Residue replacements in a minibinder against a DUF4352 protein

The target is a DUF4352 domain-containing protein from Chryseobacterium.

Target sequence: MKNLIFSLPFFLTLFFGTHVNAQKISDGQTIEINGMSVTFNILNKESVEAGGKPYDRYKVSATVKNASDKGYNIRLSSYPQIVSNIGLVELNCINATGAKLTSKKIELKMKAQMINVSYSAYDKSGKFTTNMIPITGSYYFDPGDTISDNAIFIVPQGEKPDVSVRNLR

Starting binder, 73 residues: QRERPLRVYDLQFPVKDPDGQEYVARVKVEVYEDQININPNGQREYTVDAEAEVDKGGEKKLRHIKVTILERQ

Nothing here is measured in a lab: every structure and every effect is a computed prediction.

The starting binder is the template, the design against which a mutant is judged. The first mutant is Y9W+Y23N+E71R. Binder Y9, in strand 1, rests against target Q113, I115 and G137. Binder E71, in the C-terminal loop, also meets target Q113, while Y23, in strand 2, has no consistent contact. Together these replacements probably impair binding. The mutant cannot be placed reliably on the target, so its contacts are unknown. Tryptophan may be too bulky for the tyrosine's site, but either other replacement could be responsible.

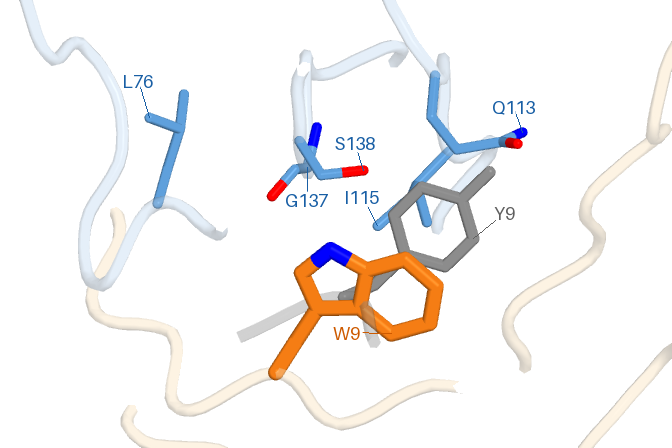
Binder Y9W, with the old side chain in gray, the new one in orange, and target L76, Q113, I115, G137 and S138 in blue. Dashes in these pictures mark polar contacts in a single prediction; a bond that most other predictions lack is treated as absent in the text.

Next comes D10F+H64Y+I65N. Binder D10 lies against target R75 and shares a backbone hydrogen bond with target S77, whereas binder H64 and I65, in strand 5, make no lasting contact. With these replacements, the binder is predicted to hold the target more loosely. No dependable bound structure emerges. Phenylalanine removes a negative charge beside an arginine, which is a plausible cost, although asparagine at position 65 could also weaken the binder's own strand.

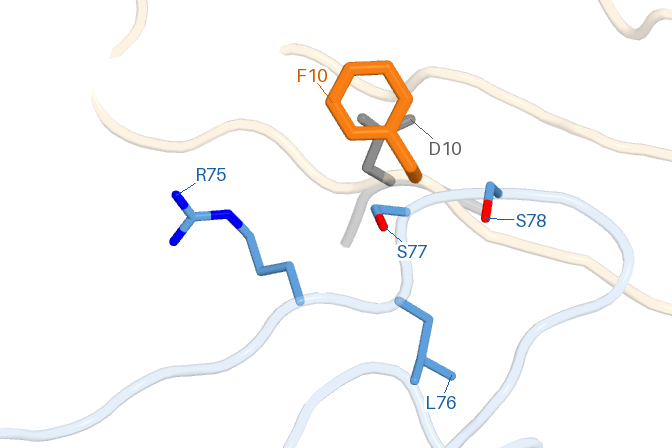
Binder D10F beside target R75, L76, S77 and S78.

K66R changes a strand 5 lysine that only grazes target S118, Y119 and S120. Relative to the template, it gives an about equivalent binder in the prediction and is not kept. Binder R66 leans on target S118 and pairs with its backbone, and binder I65 now reaches target Y119. Added contacts, then, need not amount to a better design.

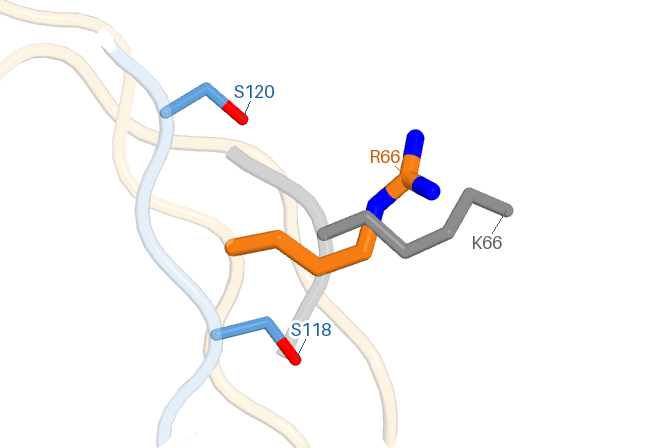
Binder K66R with target S118 and S120.

D10N+V67I+R72Y revisits the aspartate beside target R75 and alters two other binder residues. V67 brushes target V117 and S118. R72, in the terminal loop, lies along target M114, I115 and N116, with backbone hydrogen bonds to Q113 and M114. The combination probably weakens binding. Its position on the target is uncertain; losing the aspartate's charge or the arginine's flexible reach might explain the decline, but the effects cannot be separated.

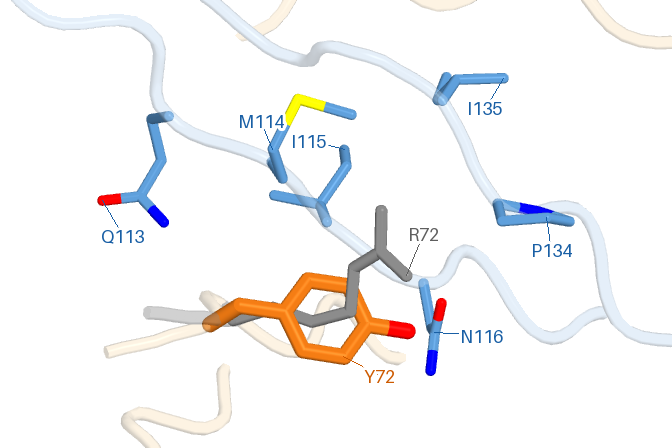
Binder R72Y, overlaid on the template's pose, near target Q113, M114, I115 and N116.

V67A, on its own, shortens the valine at the edge of target V117 and S118. Once alanine is in place, the binder is expected to bind more loosely. No reliable complex is modelled, and the valine's faint contacts do not explain the loss. Valine favors strands more than alanine does, so it may help steady strand 5 in this template.

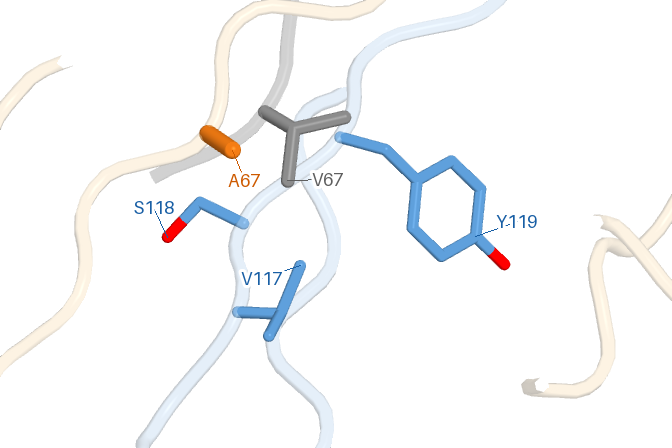
Binder V67A next to target V117, S118 and Y119.

In L6M+Q12E+R72N, binder L6 starts out just within reach of target D142, and binder Q12 skims target S77, S78 and Y79. Binder R72 runs along target Q113 to N116. Compared with the template, this mutant is a poorer predicted binder. It has no well-defined placement. Shortening R72, the most engaged of the original residues, is one possible cause, and the new charge at position 12 is another.

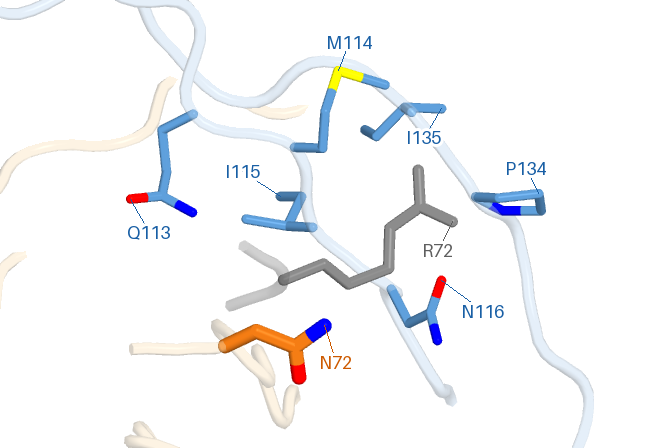
Binder R72N, superimposed on the template's pose, with target Q113 to N116, P134 and I135.

D10H+E71L+R72E replaces the binder's aspartate at target R75 and S77, its glutamate at target Q113, and its arginine along target Q113 to N116. These replacements probably impair binding. Again the bound arrangement is unresolved. Reversing the charge at position 72 or removing the acid next to target R75 could each be unfavorable, though neither is tested alone.

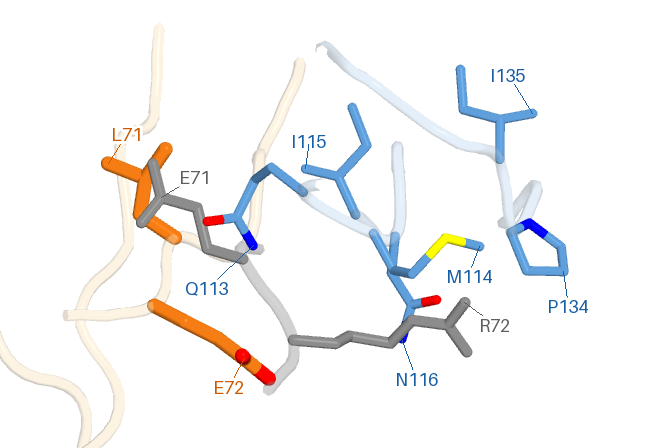
Binder R72E and E71L, laid over the template's pose, near target Q113, M114, I115 and N116.

F13Y+V67W+R72Q involves binder F13, which nestles among target V117, Y119 and I133, along with V67 near target V117 and S118, and R72 along target Q113 to N116. With this set, the modelled binding is looser. No trustworthy contacts can be read. The added hydroxyl may suit a largely nonpolar patch poorly, tryptophan may crowd the neighboring target strand, or glutamine may fail to stand in for arginine.

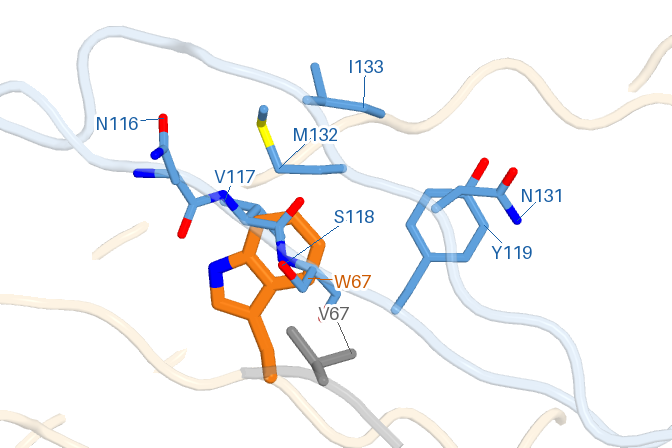
Binder V67W, overlaid on the template's pose, among target N116 to Y119 and N131 to I133.

K66M puts an uncharged side chain in place of the lysine that lightly touches target S118 to S120. Relative to the template, predicted binding is about the same, and the replacement is not carried forward. Binder M66 forms a backbone hydrogen bond with target S120, and binder V24 comes against target Y79. Since lysine, arginine and methionine fare alike, positive charge seems unnecessary here.

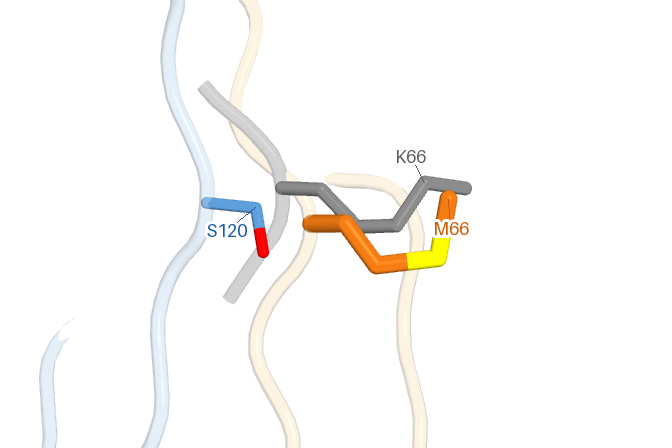
Binder K66M beside target S120.

L70N changes a strand 5 leucine whose backbone pairs with that of target N116. It probably makes no difference to binding, so the starting design remains the template. Binder N70 keeps the same hydrogen bond. That bond uses only main-chain atoms, which may be why a polar side chain can substitute for a greasy one.

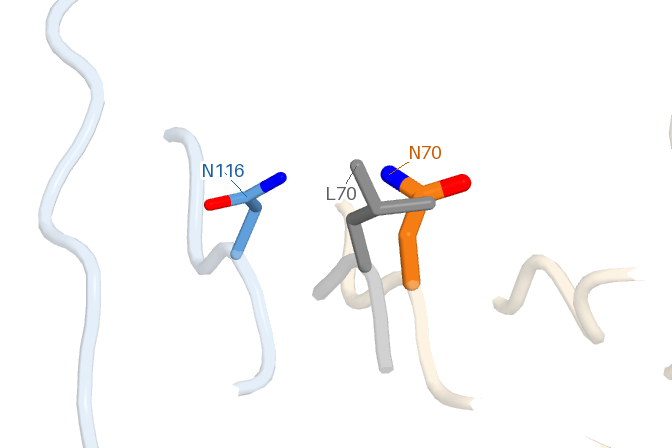
Binder L70N with target N116, the template superimposed on the mutant's pose.

R7M+K66T+L70P alters strands 1 and 5. Binder R7 rests on target Y140 and forms a salt bridge with target D142, K66 grazes target S118 to S120, and L70 pairs with target N116. Once these replacements are made, the binder is predicted to bind far more tightly, and this mutant becomes the template.

The binder shifts on the target. Its T66 hydrogen-bonds with target S118, including backbone to backbone, while M7 has no persistent contact and P70 only brushes target Q113 and M114. Binder Q12, V24 and R63 gain contacts with target S78, Y79 and Y119, respectively. Binder F13 leaves target Y119 and I133, and binder T68 gives up its backbone bond to target S118. Threonine favors strands, and proline lacks the amide hydrogen used in strand pairing, so together they may encourage strand 5 to align differently. No single replacement can be credited, and the gain comes despite the loss of the R7 salt bridge.

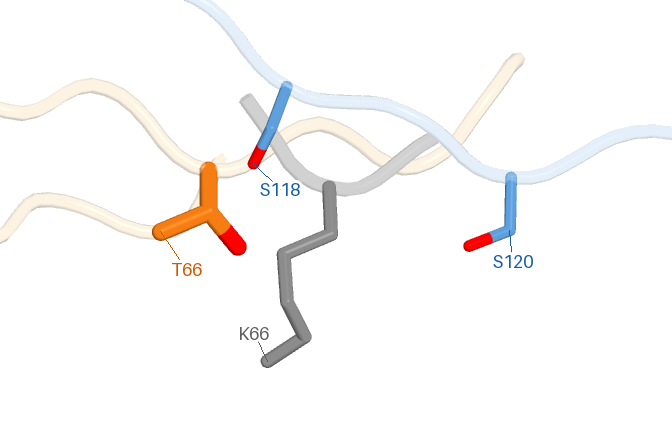
Binder K66T with target S118 and S120.

D10F+L11Q+Q12H is built on this new template. Here binder D10 forms a salt bridge with target R75, and L11 sits against target I115 and I135. Binder Q12 lies on target S77 and S78 and hydrogen-bonds to the backbone of S77 and Y79. Relative to the template, the mutant is a far poorer binder in the prediction. It finds no convincing placement. A likely reason is that it removes a charge pair, puts a polar group against isoleucines and changes a hydrogen-bonding side chain all at once.

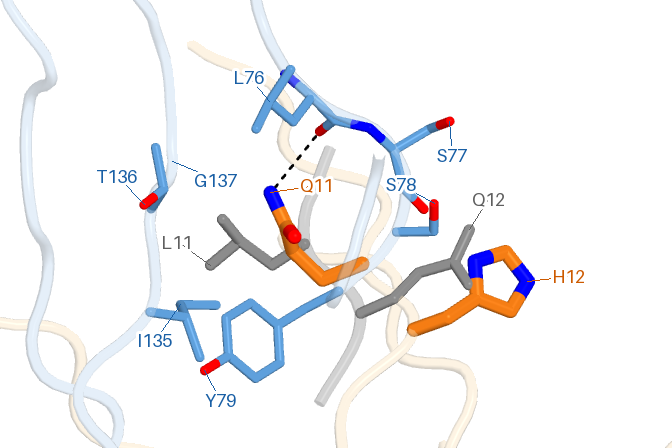
Binder Q12H and L11Q near target L76 to Y79 and I135 to G137.

Y9L+F13M+V15F changes residues along one face of strand 1. Binder Y9 contacts target Q113, I115 and G137, F13 contacts target V117 and I135, and V15 meets target Y119. These replacements probably impair binding severely. The complex can no longer be modelled with confidence. All the new side chains are hydrophobic, which suggests that this surface needs particular shapes, perhaps flat rings at 9 and 13 or something compact at 15.

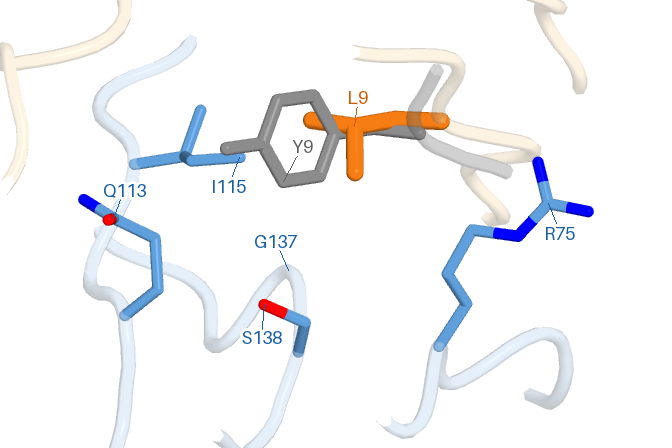
Binder Y9L, laid over the template's pose, with target R75, Q113, I115, G137 and S138.

V67A is now made in the template carrying R7M+K66T+L70P, where the valine skims target I115, N116 and V117. With alanine here, the binder is predicted to bind more tightly, and the mutant becomes the template. Binder A67 only grazes target I115 and N116. Binder I69 gains a contact with target Q113, while L11 loses target I135 and Q12 no longer presses against target S77. These contacts offer no clear explanation, though a smaller side chain might let the shifted strand settle. The same replacement is unfavorable in the starting design, so its effect depends on its surroundings.

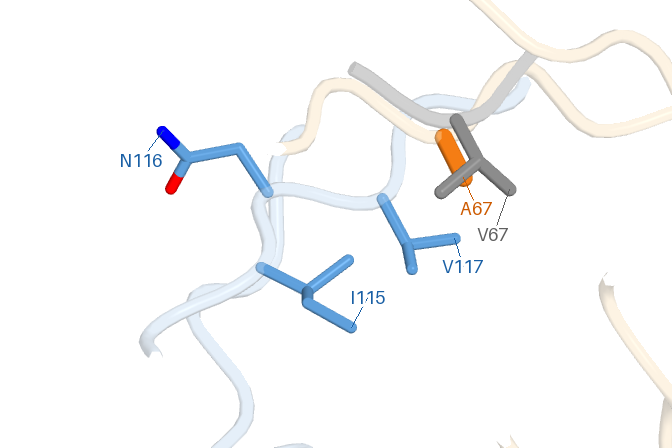
Binder V67A beside target I115, N116 and V117.

In V24I+N37T+A50T, binder V24 touches target Y79 from strand 2, while N37 and A50, in strands 3 and 4, have no regular target partner. Relative to the template, the mutant is a roughly equivalent predicted binder and is not adopted. Binder I24 still meets target Y79, and neither threonine engages the target, consistent with an interface that is little changed.

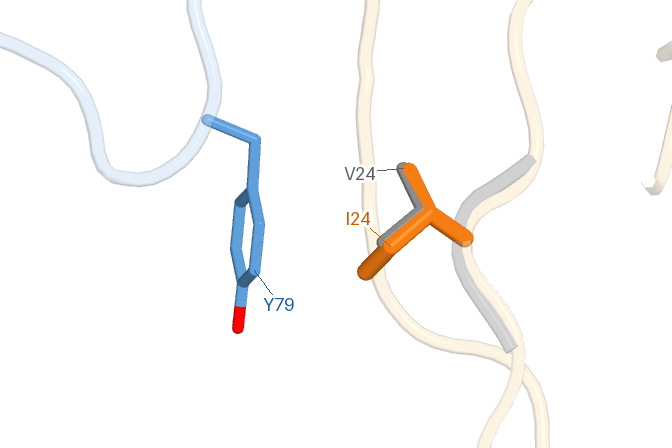
Binder V24I against target Y79.

The best design overall carries R7M+K66T+V67A+L70P. It is predicted to bind far better than the starting design, and its interface is modelled with confidence.

Final sequence: QRERPLMVYDLQFPVKDPDGQEYVARVKVEVYEDQININPNGQREYTVDAEAEVDKGGEKKLRHITATIPERQ

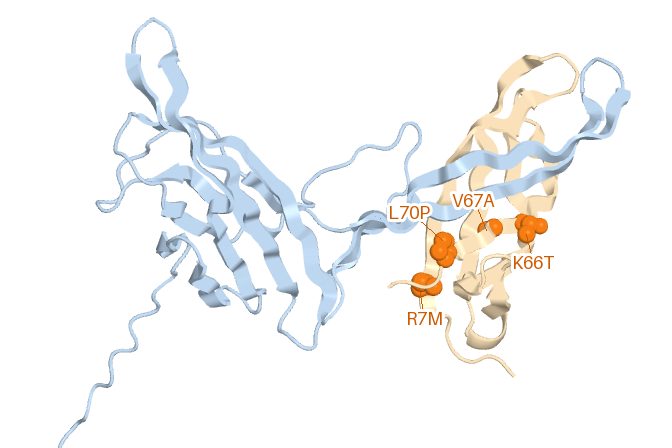
The whole final complex, with the target in pale blue, the binder in pale orange, and side chains that differ from the start as orange spheres.

The predictions favor a binder that engages this target mainly through strands 1 and 5. On strand 1, aromatic Y9 and F13 and aliphatic L11 and V15 cover a largely nonpolar surface that includes target I115, V117, Y119 and I135. Between them, an acid at 10 pairs with target R75, and a glutamine at 12 bonds to the backbone of target S77. Every mutant that alters these positions fares worse, although always with several replacements together, so they are best preserved as a group.

On strand 5, the favored arrangement pairs the backbones of binder T66 and T68 with target S118 and N116. It comes with threonine at 66, proline at 70 and methionine at 7, and alanine at 67 helps only in that background. Arginine at 72 also appears worth keeping, since it ends up against target Y140 and in a salt bridge with target D142. The predictions argue against making strand 1's nonpolar face polar, reshaping its side chains or removing its acid, and against assuming that a replacement keeps its effect after the binder shifts.